The target is a DUF4390 domain-containing protein from Gammaproteobacteria: MQKNNNCHPGPVATLVVLAAMLCTGTLHAQDMGLEIRHASTRLNAGVWYLDARIDYRLNRETLEALQSGIPLTFELQVEVARNRRWLPDEDVALLRQYFELSWQPLAEGYLVRNKNSGYQRTHTTLYAALNDLGRITSLPLIDAAIIDESEEYDVSLRAVLDQQQLPGPLRMLTFWDDGFTLESEWYRWRLKPEKES

The starting binder is a nanobody: QVQLQESGGGSVQAGGSLKLSCAASGRILIVLIVGWFRQAPGQDREFVATILQFGTAFYADSVKGRFTISRDNAKNTGYLQMNSLKPEDTAVYYCAAFILLRDSSGNPKDYWGQGTQVTVSS

Co-folded model of the target and the binder:
Amino acid sequence: MQKNNNCHPGPVATLVVLAAMLCTGTLHAQDMGLEIRHASTRLNAGVWYLDARIDYRLNRETLEALQSGIPLTFELQVEVARNRRWLPDEDVALLRQYFELSWQPLAEGYLVRNKNSGYQRTHTTLYAALNDLGRITSLPLIDAAIIDESEEYDVSLRAVLDQQQLPGPLRMLTFWDDGFTLESEWYRWRLKPEKES
Amino acid sequence: QVQLQESGGGSVQAGGSLKLSCAASGRILIVLIVGWFRQAPGQDREFVATILQFGTAFYADSVKGRFTISRDNAKNTGYLQMNSLKPEDTAVYYCAAFILLRDSSGNPKDYWGQGTQVTVSS
Repeated sequence: MQKNNNCHPGPVATLVVLAAMLCTGTLHAQDMGLEIRHASTRLNAGVWYLDARIDYRLNRETLEALQSGIPLTFELQVEVARNRRWLPDEDVALLRQYFELSWQPLAEGYLVRNKNSGYQRTHTTLYAALNDLGRITSLPLIDAAIIDESEEYDVSLRAVLDQQQLPGPLRMLTFWDDGFTLESEWYRWRLKPEKES
Repeated sequence: QVQLQESGGGSVQAGGSLKLSCAASGRILIVLIVGWFRQAPGQDREFVATILQFGTAFYADSVKGRFTISRDNAKNTGYLQMNSLKPEDTAVYYCAAFILLRDSSGNPKDYWGQGTQVTVSS
């Protein structure tokens, strides 16, 4: 067939895929990211609640910024959509929550703050602070009256670093450098009717 | 209350060097970030370089290898060493800093200098 196997991958796609995978995989596997480990919803007393576990693995640039005293704001994006058999899904709700992680030099600790509720905790180690940041427990999502039990709904969750909350000297950098781009993939599950707990 | 004093601008021939300084003064607790930006006439302000408190630095592609940002934390001063200057580097250069003040407000803020002219002639 072909005696030049080095030229055999006729599809340039084979070489492009290998090069892209090597570059992308090396960078993302070592230094990125935010990952939704699991997420679920439950109904309680007429309200749907979100529970989730998010791994926050900061890259070198964001870790140095944090340890230099620059606050990092993470946006938790939750979307609820109604499935439609013959039409595109209908957007039902969008919830955004903002969590701040900061180093507090005088307290010698890390502050985790929910900017929507104002609740906050301080941790002596970064590891404990990142675990606290990643634990979402009983976050109110949507009133059950909006959900029709005869319909199917999907919930999608993503976490991103909010670049608009960065200081001006860093914010303008983000047009040119991905060092402050941190985001998870969308994590999606079915909103399942359950017996109220 | 906070002043950013830029210095070191001027005119040079292509291939020359200049060193810009940005000294921050006031009731400063910590200078968290120092950055340099530039604006040529009729153009948008452009990122040049930024340095974090402990030395991590970022550069625009157009200046990598030619410019070096540094800082002296004891003096609350940032520097931009500009080598191998080109006519395209002609602009007003602005220092920016993200600073936490000693006052009880507790929130760092952005501050900008008034700019210093750099002119590179061919």

The site combines two helical stretches of the target, around Glu61 to Ser68 and Gly168 to Trp176, with neighboring loops. The first is largely polar, the second mostly hydrophobic. All structures and outcomes here are model predictions, and experiments could tell a different story.

Numbering runs sequentially along each chain, without an antibody scheme. Mutations are always in the binder, and each design is compared with the best so far, the working design, which carries on unless replaced.

Problem: In CDR2, Thr56 hydrogen-bonds to target Glu64, and Phe58 rests against target Glu61, Leu173 and Phe180. How does Thr56Asn/Phe58Pro affect recognition?

Solution: Predicted recognition suffers, and the model cannot place the binder reliably. Proline removes an aromatic ring and constrains the backbone, though either mutation could be responsible.

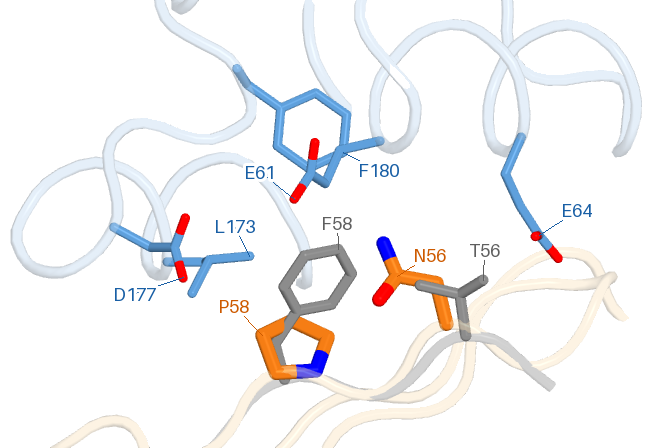
Thr56Asn/Phe58Pro overlaid on the earlier pose near target Glu61, Glu64, Leu173 and Phe180, with old side chains gray, new ones orange and target residues blue. Here and below, any dashes link polar atoms that lie close in one sampled model; some don't hold up in repeat predictions, and the text doesn't count them.

Problem: Phe58 covers target Glu61, Leu173 and Phe180, while CDR3's Phe98 contacts target Ile70 and Pro167. How would Phe58Lys/Phe98Arg fare?

Solution: Likely on par with the working design. The binder shifts, Lys58 forms salt bridges with target Glu61 and Asp177, and Arg98 hydrogen-bonds to the backbone of target Gly69. These gains may just offset lost hydrophobic packing, including around target Pro169.

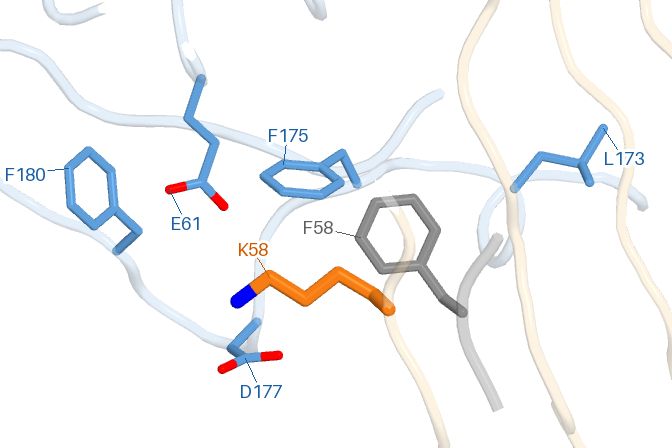
Phe58Lys with target Glu61, Leu173, Asp177 and Phe180.

Problem: In CDR2, Gln53 grazes target Ser68 and Phe54 leans on it. True or false: Gln53Leu/Phe54Val favors binding.

Solution: True, by a large predicted margin, and this becomes the working design. Leu53 packs against target Ser68, while Val54 contacts target Glu64, Gln67 and Ser68 and makes a backbone hydrogen bond to that serine. The smaller valine may let the loop sit closer, but the two mutations share the credit.

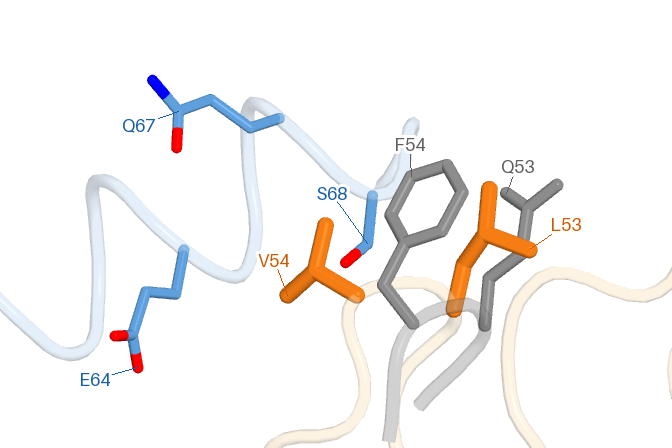
Gln53Leu/Phe54Val with target Glu64, Gln67 and Ser68.

Problem: Leu53 lies against target Ser68, and CDR3's Ala96 just reaches target Pro169. Is Leu53Ser/Ala96Met predicted to bind more strongly?

Solution: No, it appears to bind far more weakly. Ser53 trades packing for a hydrogen bond to the backbone of target Ser68. Met96 presses on target Pro169, whose backbone loses its hydrogen bond with binder Thr50. Lost leucine packing or crowding by methionine could explain the drop.

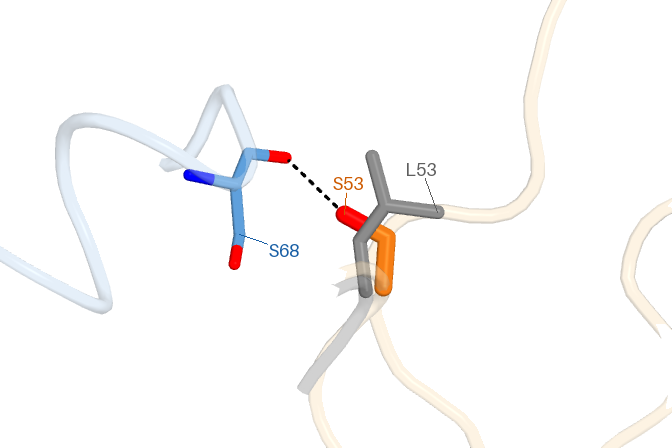
Leu53Ser beside target Ser68.

Problem: In CDR1, Leu29 touches target Leu106 and Leu32 touches target Gly69. Could Leu29Phe/Leu32Glu cost the binder some grip?

Solution: Yes, the modelled grip loosens. Phe29 adds target Pro105 and Glu32 adds target Ser68, but binder Val54 stops packing on that serine. A carboxylate with no positive partner may be costly here.

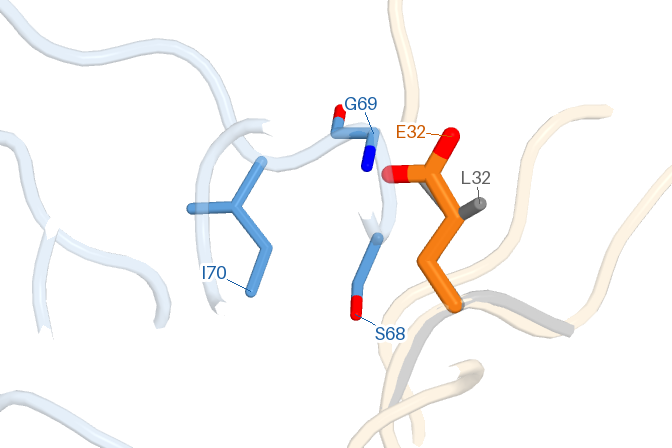
Leu32Glu with target Ser68, Gly69 and Ile70.

Problem: In CDR3, Phe98 contacts target Ile70, Pro71 and Pro167. Asp110 touches target Pro167 and hydrogen-bonds to the backbone of target Gly168. Is Phe98Arg/Asp110Asn bad news?

Solution: Yes, very bad news for predicted binding, with no dependable pose. Arg98 was tolerated earlier alongside Lys58, so suspicion leans toward losing the aspartate, or toward the combination.

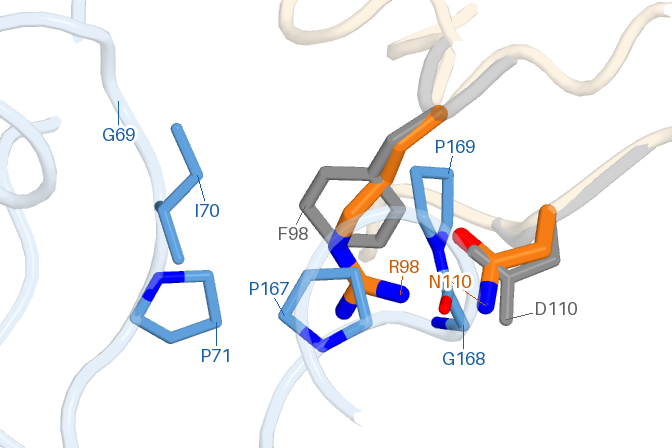
Phe98Arg/Asp110Asn overlaid on the earlier pose near target Ile70, Pro71, Pro167 and Gly168.

Problem: CDR1's Ile30 has no lasting target contact, and CDR2's Thr50 hydrogen-bonds to the backbone of target Pro169. What does Ile30Tyr/Thr50Ile do to recognition?

Solution: Predicted recognition improves, and both mutations join the working design. Tyr30 reaches target Pro105, while Ile50 nestles against target Pro169, Leu170 and Leu173. Covering these nonpolar surfaces plausibly outweighs the lost hydrogen bond.

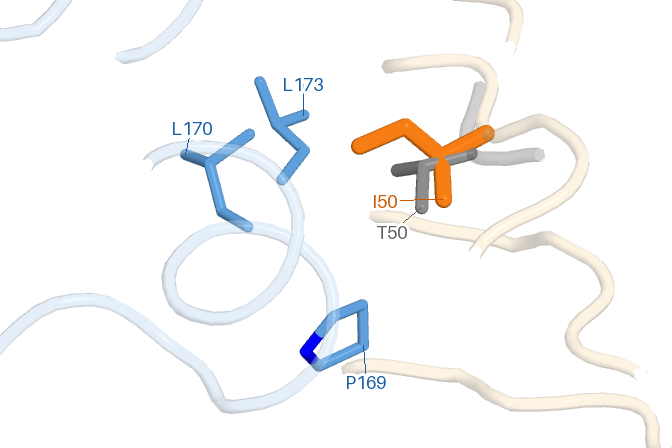
Thr50Ile with target Pro169, Leu170 and Leu173.

Problem: Leu53 packs against target Ser68 and bonds to it through the backbone, while Phe58 covers target Glu61, Leu173 and Phe180. How would Leu53Gly/Phe58Lys compare?

Solution: Likely far worse. Gly53 keeps only the hydrogen bond. Lys58 pairs with target Glu61 and Asp177 but leaves target Phe180, and binder Ile50 loses target Leu173. The salt bridges apparently cannot repay so much lost packing.

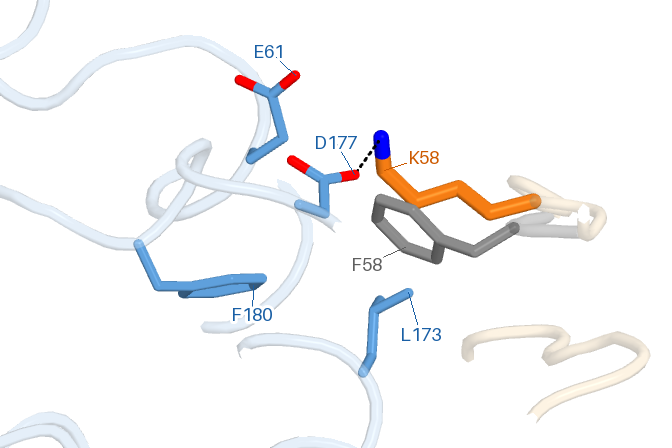
Leu53Gly/Phe58Lys, showing position 58 with target Glu61, Leu173, Asp177 and Phe180.

Problem: Phe58 sits on target Glu61, Leu173 and Phe180, and Asp110 bonds to the backbone of target Gly168. True or false: Phe58Lys/Asp110Leu favors binding.

Solution: False; it is predicted to disfavor binding heavily, and no reliable pose emerges. Leucine's side chain cannot accept a hydrogen bond, which may compound the loss of the aromatic ring.

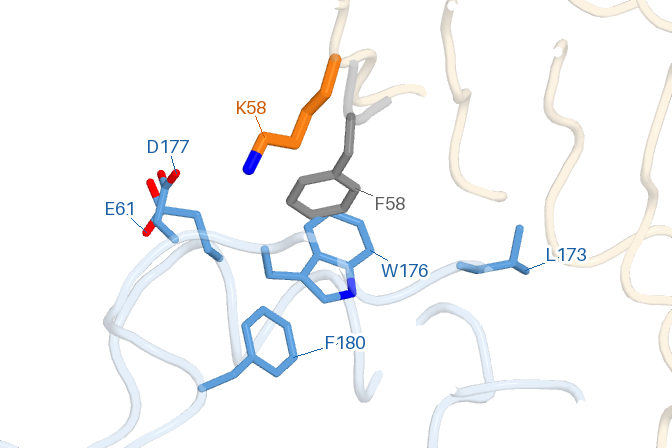
Phe58Lys with target Glu61, Leu173, Asp177 and Phe180.

Problem: Ile50 contacts target Pro169, Leu170 and Leu173, and Val54 contacts target Glu64, Gln67 and Ser68. Is Ile50Met/Val54Ala predicted to bind more strongly?

Solution: No, it appears much weaker. Met50 keeps the same partners, but Ala54 retains only its backbone bond to target Ser68, and binder Leu53 loses its own. Alanine is probably too small to seat the loop.

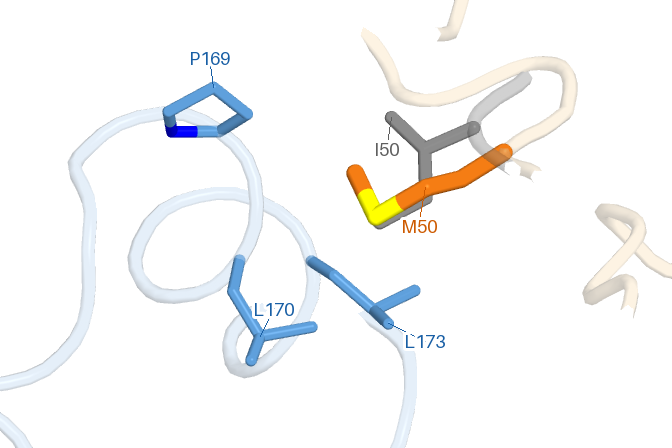
Ile50Met with target Pro169, Leu170 and Leu173.

Problem: With Ile50 on the target's Pro169 helix and Val54 on its Ser68 helix, could Ile50Phe/Val54Arg cost some grip?

Solution: Yes, the computed grip loosens. Phe50 touches only target Pro169, Arg54 loses target Glu64, and both backbone bonds from binder positions 53 and 54 disappear. These side chains may be too bulky for a close fit.

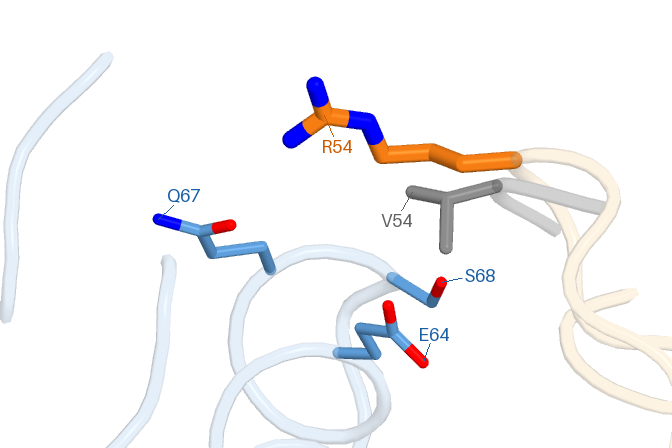
Val54Arg with target Glu64, Gln67 and Ser68.

Problem: Leu29 touches target Leu106, while CDR2's Ala57 makes no consistent contact. Is Leu29Ala/Ala57Thr bad news?

Solution: No, it is good news for predicted binding, and this becomes the working design. Neither new residue steadily touches the target, so the contacts do not explain the gain.

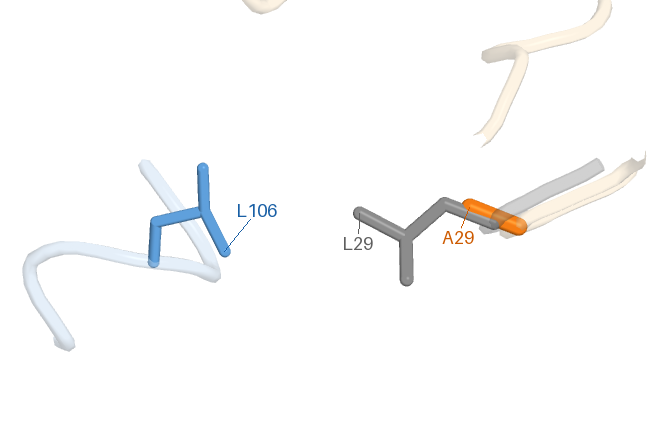
Leu29Ala with target Leu106.

Problem: Leu32 brushes target Ser68 and Gly69, and CDR2's Leu52 rests on target Ala65. How does Leu32Val/Leu52Tyr change recognition?

Solution: Predicted recognition suffers badly. Both new residues touch more of the target, including Ile70, yet binder Ile33 loses target Pro169 and binder Phe58 loses target Phe180. Tyrosine may wedge the surfaces apart.

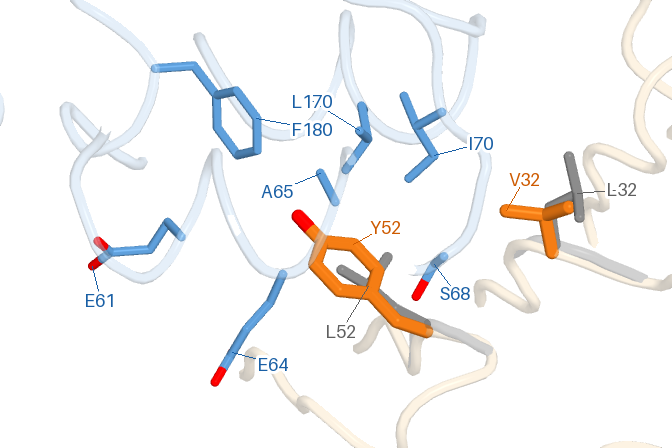
Leu32Val/Leu52Tyr with target Glu64, Ala65, Ser68, Ile70 and Leu170.

Problem: Val54 fits against target Glu64, Gln67 and Ser68, and CDR3's Ala97 skims target Pro169. How would Val54Ile/Ala97Pro fare?

Solution: Likely much worse in binding. Ile54 keeps its backbone bond to target Ser68 but stops packing there, Pro97 makes no steady contact, and binder Phe98 loses target Pro71. Proline may distort CDR3, so isoleucine cannot take all the blame.

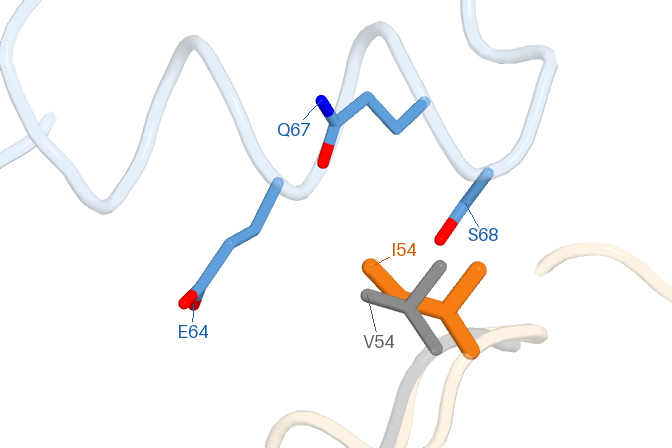
Val54Ile with target Glu64, Gln67 and Ser68.

Problem: Leu52 contacts target Ala65, and Thr56 hydrogen-bonds to target Glu64. True or false: Leu52Ile/Thr56Asn favors binding.

Solution: False; predicted binding falls sharply. Asn56 preserves the hydrogen bond and Ile52 adds target Glu64 and Ile70, but binder Leu53 loses its backbone bond and binder Val54 leaves target Glu64. Even conservative changes seem able to unseat CDR2.

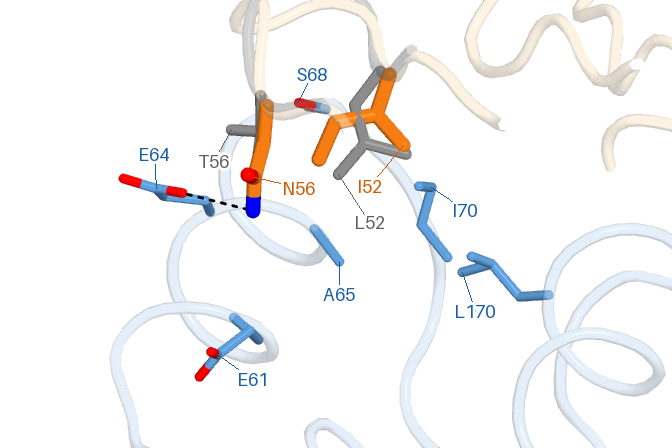
Leu52Ile/Thr56Asn with target Glu64, Ala65, Ser68 and Ile70.

Problem: Tyr30 lies on target Pro105, while Asp110 touches target Pro167 and bonds to the backbone of target Gly168. Is Tyr30Glu/Asp110Asn predicted to bind more strongly?

Solution: No, it appears far weaker. Glu30 loses contact, Asn110 only grazes the target, and binder Ile33 leaves target Pro169. A carboxylate probably suits backbone NH groups at the start of this helix better than a neutral amide does.

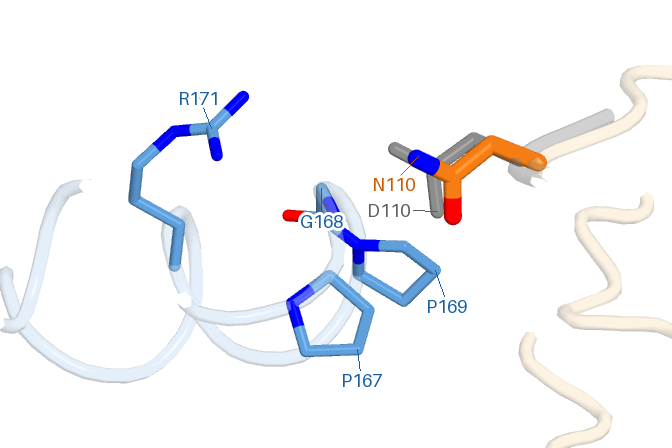
Asp110Asn with target Pro167, Gly168 and Pro169.

Problem: Leu32 lightly touches target Ser68 and Gly69, and Leu52 sits on target Ala65. Could Leu32Pro/Leu52Glu cost some grip?

Solution: Yes, the predicted grip loosens greatly, and the pose becomes uncertain. Glu52 would bring negative charge near target Glu61 and Glu64, while proline may bend CDR1.

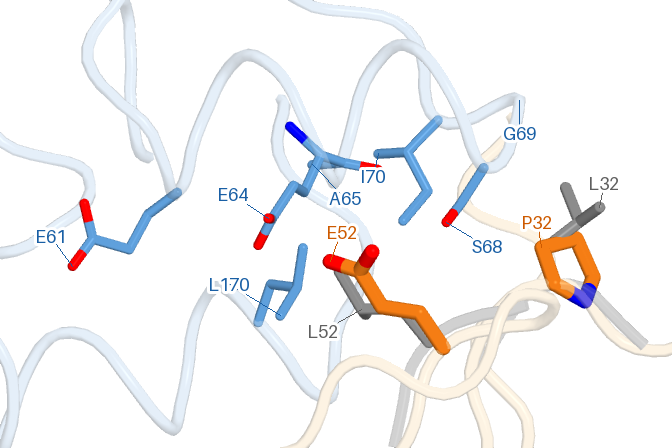
Leu32Pro/Leu52Glu overlaid on the earlier pose near target Glu64, Ala65, Ser68 and Gly69.

Problem: Leu32 skims target Ser68 and Gly69, and Ile50 spans target Pro169, Leu170 and Leu173. Is Leu32Val/Ile50Leu bad news?

Solution: Yes, it is bad news for modelled binding. Val32 packs against target Ser68 and Ile70, but Leu50 misses target Leu173 and binder Tyr30 leaves target Pro105. Isoleucine's shape may matter as much as its hydrophobicity.

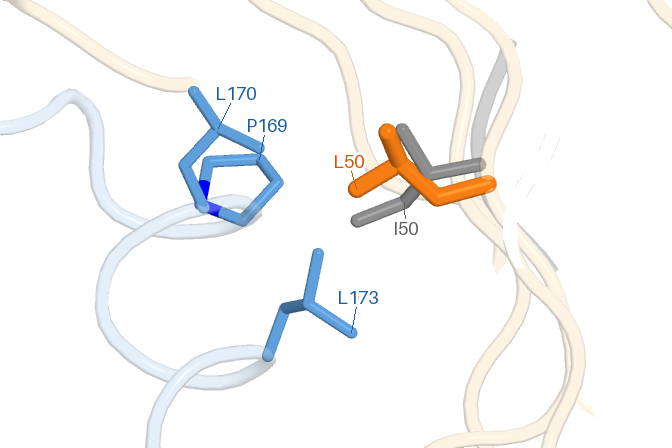
Ile50Leu with target Pro169, Leu170 and Leu173.

The best design carries Leu29Ala/Ile30Tyr/Thr50Ile/Gln53Leu/Phe54Val/Ala57Thr and is predicted to bind far better than the start, with a confidently modelled interface.

Its sequence is: QVQLQESGGGSVQAGGSLKLSCAASGRIAYVLIVGWFRQAPGQDREFVAIILLVGTTFYADSVKGRFTISRDNAKNTGYLQMNSLKPEDTAVYYCAAFILLRDSSGNPKDYWGQGTQVTVSS

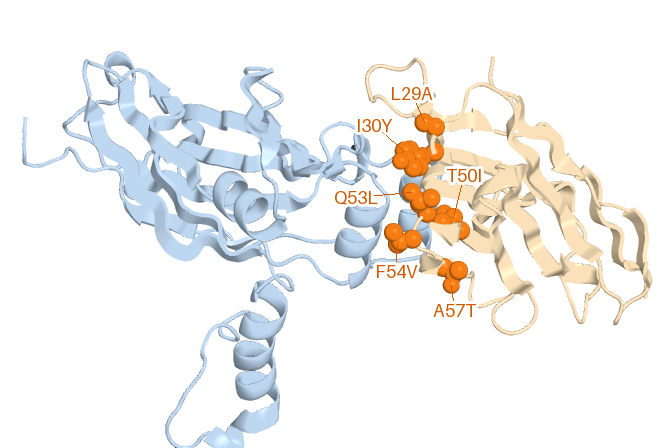
The final complex, with the target pale blue, the binder pale orange and side chains that differ from the start as orange spheres.

The predictions favor hydrophobic cover for the target's Pro169 to Trp176 stretch, supplied by binder Ile33 and Ile50 and by framework residues Phe37, Phe47 and Trp112, which were never varied. Around it, they favor aromatic rings: Phe58 on target Leu173 and Phe180, Phe98 on target Ile70, Pro71 and Pro167, and Tyr30 on target Pro105.

Along the target's Glu64 to Ser68 helix, they favor a snug aliphatic run of Leu52, Leu53 and Val54, with backbone hydrogen bonds to target Ser68. Binder Thr56 and Asp110 provide polar anchors at target Glu64 and Gly168.

Because mutations came in pairs, individual preferences remain inferences. Still, the predictions argue against new prolines or glutamates in the binding loops, shrinking Leu53, resizing Ile50 or Val54, and replacing Leu52 or Asp110. Trading aromatic packing for salt bridges at best breaks even, and extra contacts seem to help little when they displace existing ones.